Q: A tryptophan sits on a strand of the target, the bacterial ubiquinone/menaquinone biosynthesis methyltransferase UbiE/COQ5, where a minibinder's second helix rests against it.

The target is: MDMLSIARQKSNQVTWIEGDMTQFELKQKFNIITIFCDSLNYLSTDKDVKKTFQTVFHHLSDNGVFIFDVHTAYKMNTLFNNQSYIDETDNVFVGWDAIKGKEPLSVYHEMTFFVMQQDRSYQRFDESHYQRTFYEDTYKNFLKQVGFTDIKTFTDFNIEEHNENAHRLFFVVQK

The starting binder is: MRRYVARDSDDDDDDDDGSSSSLRDILRDLIDKLREVDLDDVEEVVRIILEALKEMQDVDPDKRPTVVASDDDDFLFIFFV

Folding the sequences together gives this model.
């Protein structure tokens, strides 16, 4: 499902909207648009990624900046290549299988959560999610096809970093 | 889901005493900071946004709403559940 989901707002500064990132219409232009937390990677096809970039292009002001982050190809080929993870926080135990998908640079996340309740029992939740990424140059080509001209990248959380073994790739894009 | 098992950060940051802070609080703070900066200073805009994103990675994912925020202040934030 390629939908944007929004909780009804309780903040006086934030308007929360449910929508489809590939084709929303807000009748306004924005100076800053972001797609964060690898949210773009939930789109399974190049067509949907390009539709999203087209929709962003339509809503971005002429001097605006579009910023997004994606999983790197390296991350998909290492951390998300048939690996299993176990982690525990104060209230949650999680088991996670990152199973390599059939499409290039794709993964199924099969996750089991045990969440502690107020009475100290645990409630089990199961989730399955699909993600796919593309190579940096592939994303750049998509952006150029849409009409973006100024495309900068960096890895992880460091504007000057270009690490081929990084797990997260950031794009800073302008018309 | 992204918070419990993502090990994308190199640092274990313990000075986040506001770990119970909602995504809404993080976005509100981000908006306030972006209003104070010259938006033509793209490097500073990016730095502010990266700080907010680091804080978002510490929020409990099973309590985080899916968020698209649009307001009168020229900023749009898009997330997927």
């Amino acid at each position: 499902m390629d939908m944007l989901s929004i909780a009804r707002q309780k903040s006086n500064q934030v308007t929360w909207i449910e929508g489809d990132m590939t084709q929303f219409e807000l009748k306004q232009k924005f100076n800053i648009i972001t797609i964060f937390c690898d949210s773009l990677n939930y789109l399974s096809t190049d067509k949907d990624v390009k539709k999203t970039f087209q929709t962003v292009f339509h809503h971005l002001s002429d001097n605006g900046v579009f910023i997004f982050d994606v999983h790197t190809a390296y991350k998909m080929n290492t951390l998300f290549n048939n690996q299993s993870y176990i982690d525990e926080t104060d209230n949650v135990f999680v088991g996670w299988d990152a199973i390599k998908g059939k499409e290039p640079l794709s993964v199924y996340h099969e996750m089991t959560f045990f969440v502690m309740q107020q009475d100290r029992s645990y409630q089990r939740f199961d989730e399955s999610h699909y993600q796919r990424t593309f190579y940096e140059d592939t994303y750049k080509n998509f952006l150029k096809q849409v009409g973006f001209t100024d495309i900068k990248t960096f890895t992880d959380f460091n504007i000057e970093e270009h690490n081929e073994n990084a797990h997260r790739l950031f794009f800073v894009v302008q018309k | 889901m992204r918070r419990y098992v993502a090990r994308d950060s190199d640092d274990d940051d313990d000075d986040d005493d506001g770990s119970s802070s909602s995504l809404r609080d993080i976005l509100r703070d981000l908006i306030d900071k972006l209003r104070e900066v010259d938006l033509d200073d793209v490097e500073e805009v990016v730095r502010i946004i990266l700080e907010a994103l680091k804080e978002m990675q510490d929020v409990d994912p099973d309590k985080r709403p899916t968020v698209v925020a649009s307001d009168d202040d020229d900023f749009l934030f898009i997330f997927f559940v």

What kind of evidence is there about this pair?

A: The structures and binding outcomes are all computer predictions, not measurements. That tryptophan is the target's Trp16. Nearby, the binder's second strand pairs with the target's backbone from Ile32 to Phe36, and its third helix covers the target's Phe154, Phe157 and Phe170.

Q: What happens on changing the binder's aspartate 71 to tyrosine and phenylalanine 77 to leucine?

A: The variant comes out far behind in the prediction. Asp71 only grazes the target's Gln13, Thr15 and Phe30, while Phe77 lies against its Thr34. Afterwards the model cannot place the binder reliably, so contacts cannot show which substitution is responsible.

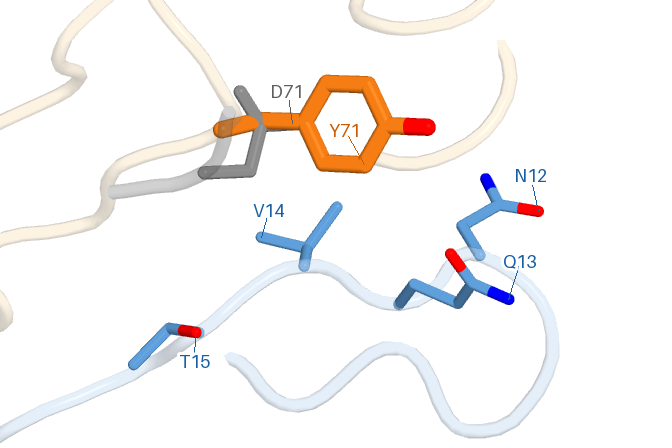
Aspartate 71 to tyrosine near the target's Asn12 to Thr15, with the old side chain gray, the new one orange and target residues blue. Here and below, any dashes link polar atoms that lie close in one sampled model; the text counts only contacts that most of the models share.

Q: And valine 67 to leucine with aspartate 73 to glycine?

A: This pair is expected to enhance affinity and becomes the running best. Val67 hardly reaches the target's Trp16, but in a shifted pose Leu67 meets its Gly19 and Phe24 and forms a backbone hydrogen bond with Ile17. Gly73, replacing a residue without steady contact, skims the target's Gln28 to Phe30. Leucine's longer hydrophobic reach may help seat the first strand, though glycine's flexibility could also contribute.

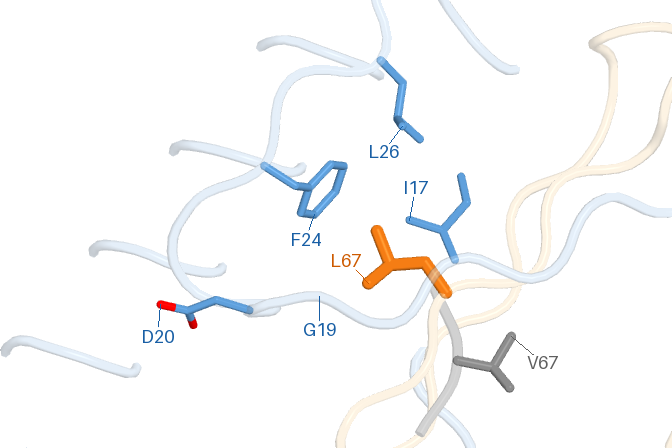
Valine 67 to leucine beside the target's Ile17, Gly19 and Phe24.

Q: What about aspartate 8 to tyrosine, alanine 69 to proline and phenylalanine 79 to valine?

A: Predicted binding is about unchanged, so none is kept. Asp8 touches the target's Thr89, whereas Tyr8 spreads across its Val92, Phe113, Val115 and Phe125 and hydrogen-bonds to Glu127. Pro69 keeps the backbone bond to the target's Thr15 and adds contact with Ile17, and Val79 still meets Phe36. Gains and costs may cancel.

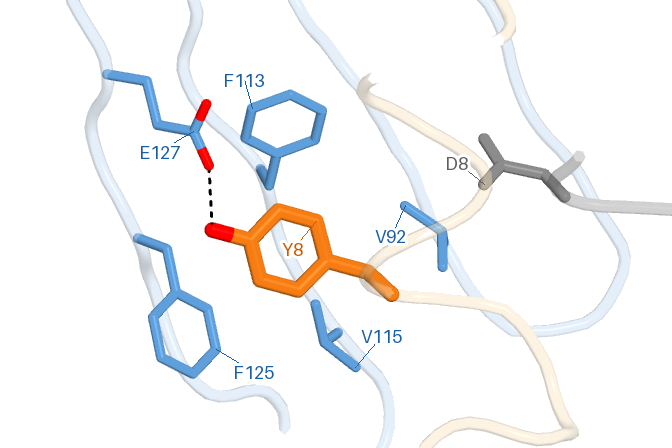
Aspartate 8 to tyrosine among the target's Val92, Phe113, Val115, Phe125 and Glu127.

Q: How about leucine 23 to methionine, leucine 50 to isoleucine and leucine 67 to aspartate?

A: The predicted effect is strongly negative. The pose shifts, Met23 loses the target's Trp16, and Ile50 loses its Phe170. Asp67 gives up the target's Ile17, Gly19 and Phe24. A charge plausibly suits that hydrophobic spot poorly, but all three substitutions shed contacts.

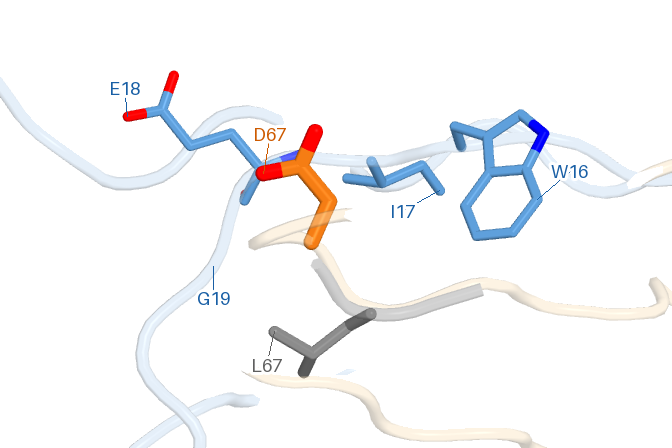
Leucine 67 to aspartate near the target's Trp16 to Gly19.

Q: And aspartate 8 to tyrosine with serine 20 to arginine and aspartate 74 to asparagine?

A: The variant comes out ahead in the prediction and is the new running best. Tyr8 again trades the target's Thr89 for the patch around Phe113 and Phe125, which suits an aromatic ring, and bonds to Glu127. Position 20 has no steady contact before or after, and Asn74 preserves the bonds to the target's Asn31 and Ile32. Tyr8 is the visible gain, but it gave no net benefit with different partners, so the credit belongs to the combination.

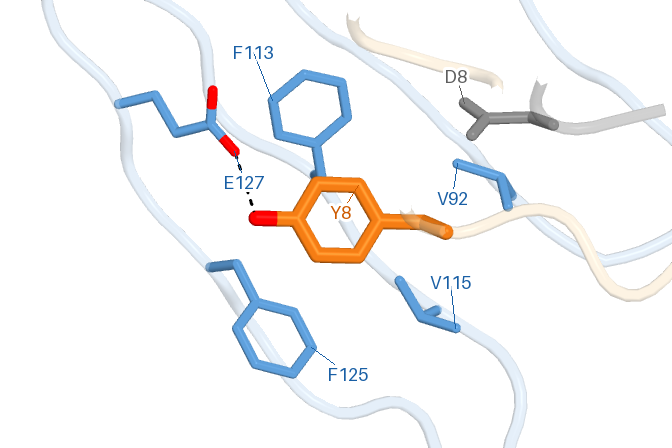
Aspartate 8 to tyrosine with the target's Val92, Phe113, Val115, Phe125 and Glu127.

Q: What of valine 45 to isoleucine, threonine 66 to phenylalanine and phenylalanine 80 to proline?

A: The model sees little difference, and the running best stands. Ile45 stays on the target's Ile32 and Phe66 on its Trp16. Pro80 keeps the target's Tyr42 and rests on Ser39, but loses Met21 and the backbone bond to Ser39.

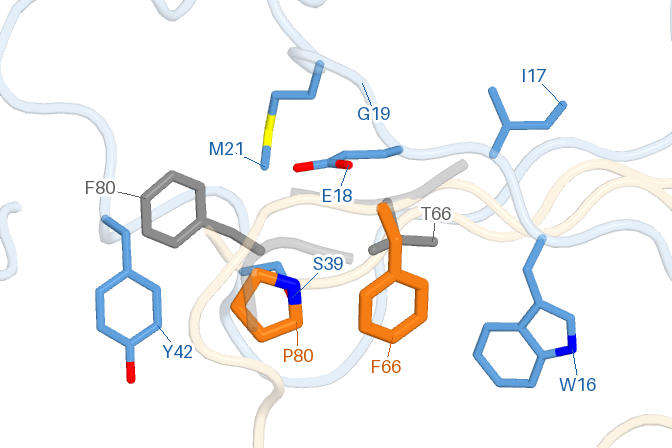
Phenylalanine 80 to proline and threonine 66 to phenylalanine, with the target's Trp16, Met21, Ser39 and Tyr42.

Q: Leucine 50 to threonine and glutamine 57 to asparagine?

A: The predicted effect is neutral, so neither is adopted. Thr50 reaches the target's Phe154, Phe157 and Phe170 as leucine does, suggesting a smaller side chain suffices. Position 57 is marginal either way.

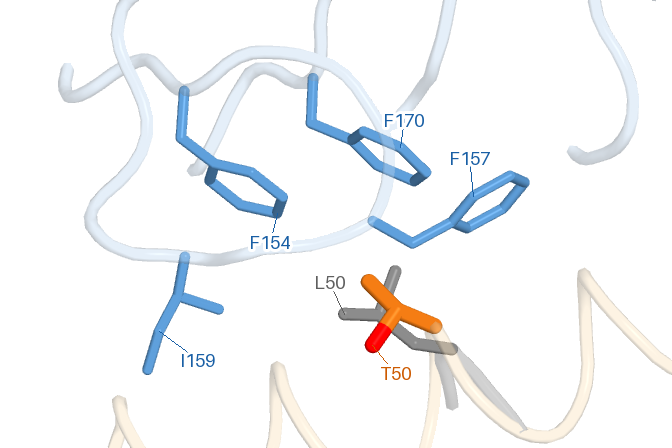
Leucine 50 to threonine against the target's Phe154, Phe157 and Phe170.

Q: What does arginine 28 to aspartate do alongside valine 45 to isoleucine?

A: Expected affinity holds level, and both are set aside. Arg28 just brushes the target's Gln13, while Asp28 makes a hydrogen bond to it involving the backbone. Ile45 adds the target's Val65 to Ile32. These extra contacts bring no evident advantage.

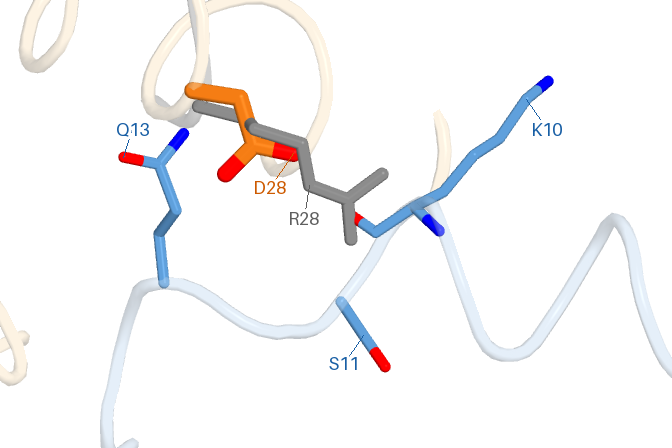
Arginine 28 to aspartate near the target's Lys10, Ser11 and Gln13.

Q: And lysine 54 to leucine with methionine 56 to tryptophan?

A: Together they are predicted to diminish binding and are dropped. Leu54 retains the target's Phe157, and Trp56 its Phe36 and Cys37. However, the binder's Phe79 leaves the target's Phe36 for Trp16. The bulky tryptophan may crowd it out, though the lost lysine charge could matter too.

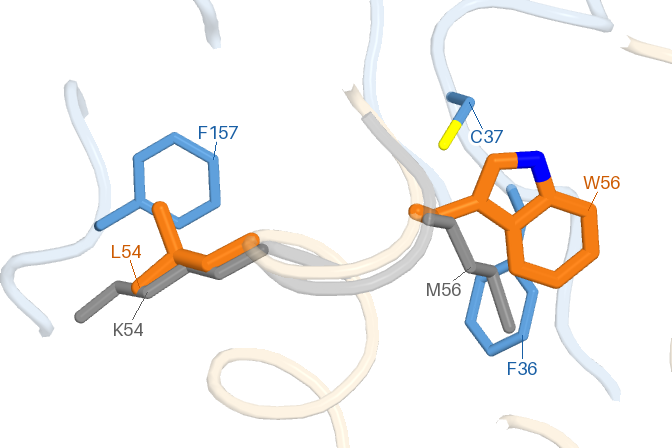
Methionine 56 to tryptophan and lysine 54 to leucine, by the target's Phe36, Cys37 and Phe157.

Q: How do arginine 3 to histidine, valine 46 to phenylalanine and leucine 53 to tyrosine fare?

A: They finish level in the prediction and are not kept. His3 loses arginine's salt bridge to the target's Asp38 and hydrogen bonds to Cys37 and Tyr42. Phe46 adds the target's Ile67 and Phe170, and Tyr53 adds hydrogen bonds to its Asp69 and Arg168. Those gains may offset the loss.

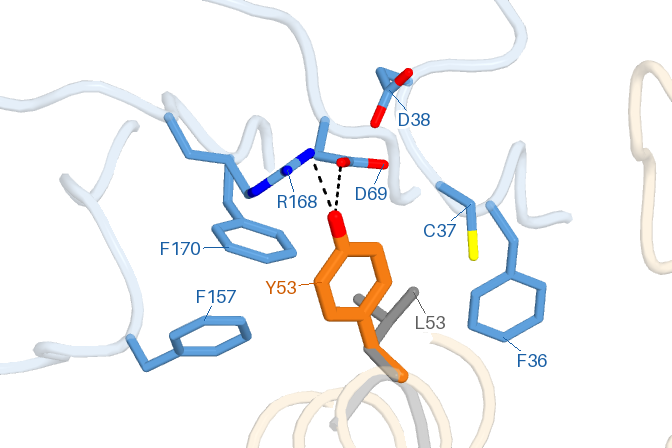
Leucine 53 to tyrosine among the target's Phe36, Asp69, Phe157, Arg168 and Phe170.

Q: Leucine 50 to valine with phenylalanine 80 to proline?

A: By the model, binding is about as likely as before, and the running best remains. Val50 keeps leucine's phenylalanine partners on the target, while Pro80 again gives up the bond to its Ser39. Both positions appear tolerant.

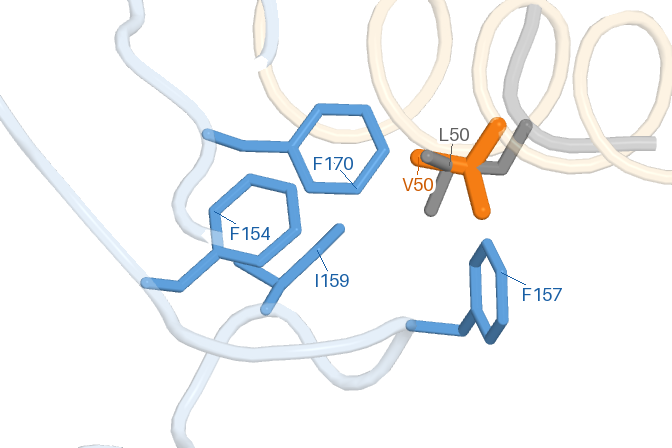
Leucine 50 to valine against the target's Phe154, Phe157 and Phe170.

Q: What about valine 45 to aspartate, arginine 64 to tyrosine and isoleucine 78 to tyrosine?

A: These are expected to reduce affinity sharply. The binder adopts a different pose. Asp45 puts a charge against the target's hydrophobic Ile32, and Tyr64 loses the salt bridge to its Glu18. Tyr78 leaves the target's Met21 and Ile35, and its backbone bonds to Thr34 and Phe36 disappear, perhaps because the ring fits poorly. Any of these could drive the drop.

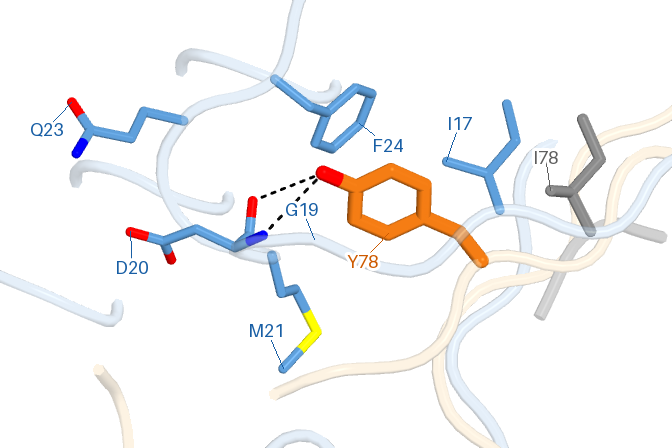
Isoleucine 78 to tyrosine near the target's Ile17, Gly19, Met21 and Phe24.

Q: And arginine 24 to serine with leucine 67 to serine?

A: This variant is less likely to bind, by the model. Ser24 scarcely reaches the target's Trp16, which arginine lies against. Ser67 keeps the backbone bond to the target's Ile17 but loses Gly19 and Phe24, suggesting that strand pairing alone does not replace side-chain packing.

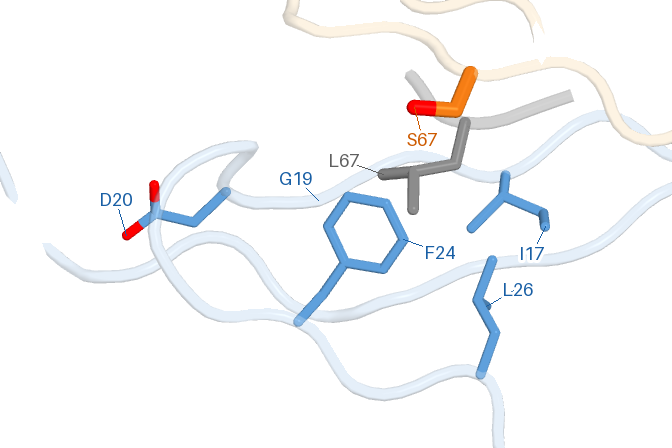
Leucine 67 to serine beside the target's Ile17, Gly19 and Phe24.

Q: Alanine 69 to tyrosine and isoleucine 78 to serine?

A: The pair comes out behind in the prediction. Tyr69 keeps the target's Thr15 and Phe30 and adds Leu26. Ser78 preserves the backbone bonds but no longer touches the target's Met21, Phe24 and Ile35. Emptying that hydrophobic pocket is the likelier cost, though it is not isolated.

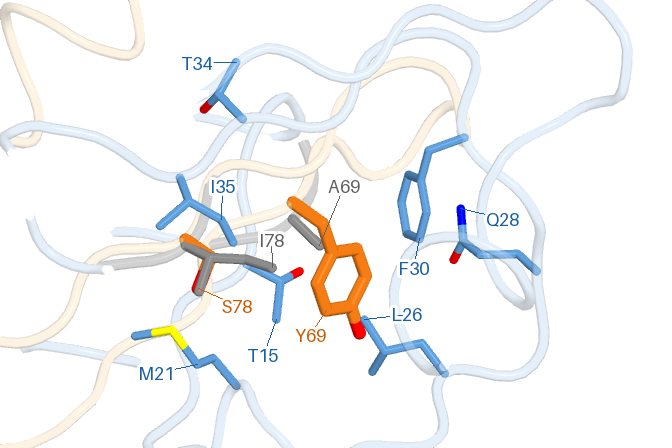
Isoleucine 78 to serine and alanine 69 to tyrosine, with the target's Thr15, Met21, Leu26, Phe30 and Ile35.

Q: What about arginine 28 to aspartate, leucine 53 to alanine and aspartate 62 to glycine?

A: The combination is predicted to boost binding and becomes the running best. Asp28 again bonds to the target's Gln13, which the binder's Ile31 and Arg35 also engage, as in the earlier neutral variant. Ala53 keeps the target's Phe36 but loses Cys37, Phe157 and Phe170. Position 62 has no steady contact before or after. The contacts do not explain the gain.

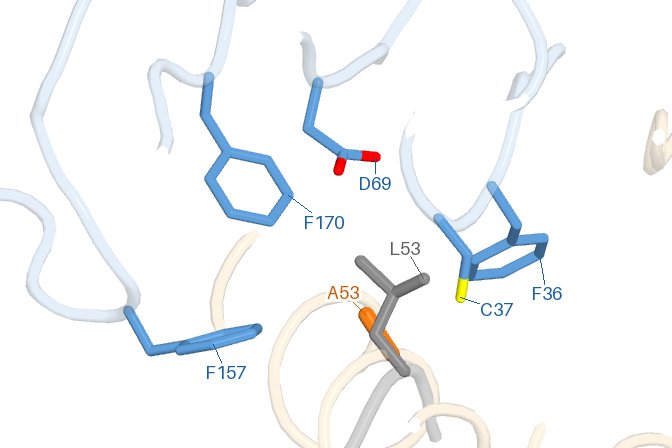
Leucine 53 to alanine near the target's Phe36, Cys37, Phe157 and Phe170.

Q: Which design is best overall?

A: That last variant, which comes out far ahead of the start in the prediction, with a confidently modelled interface. It carries Tyr8, Arg20, Asp28, Ala53, Gly62, Leu67, Gly73 and Asn74.

Its sequence is: MRRYVARYSDDDDDDDDGSRSSLRDILDDLIDKLREVDLDDVEEVVRIILEAAKEMQDVDPGKRPTLVASDDGNFLFIFFV

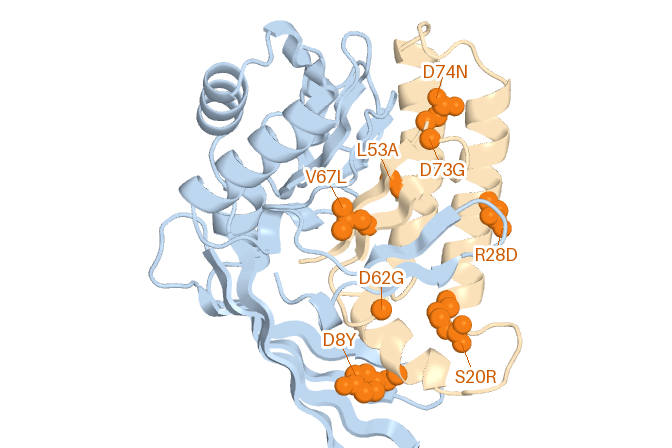
The final complex, with the target pale blue, the binder pale orange and side chains that differ from the start as orange spheres.

Q: What does this target want from a binder?

A: The predictions favor paired strands backed by hydrophobic side chains: the binder's Leu67, Leu76 and Ile78 around the target's Phe24, with backbone bonds along Thr15 to Ile17 and Asn31 to Phe36. The best design also covers the target's Trp16, sets Tyr8 against its Phe113 and Phe125, and keeps the salt bridge from Arg64 to its Glu18.

On the binder, position 46 accepts valine or phenylalanine, position 50 tolerates valine or threonine, and position 53 needs no bulk. The predictions disfavor variants with aspartate or serine at 67, serine or tyrosine at 78, aspartate at 45, tryptophan at 56, or Tyr71 with Leu77, although each of these appears only alongside other substitutions.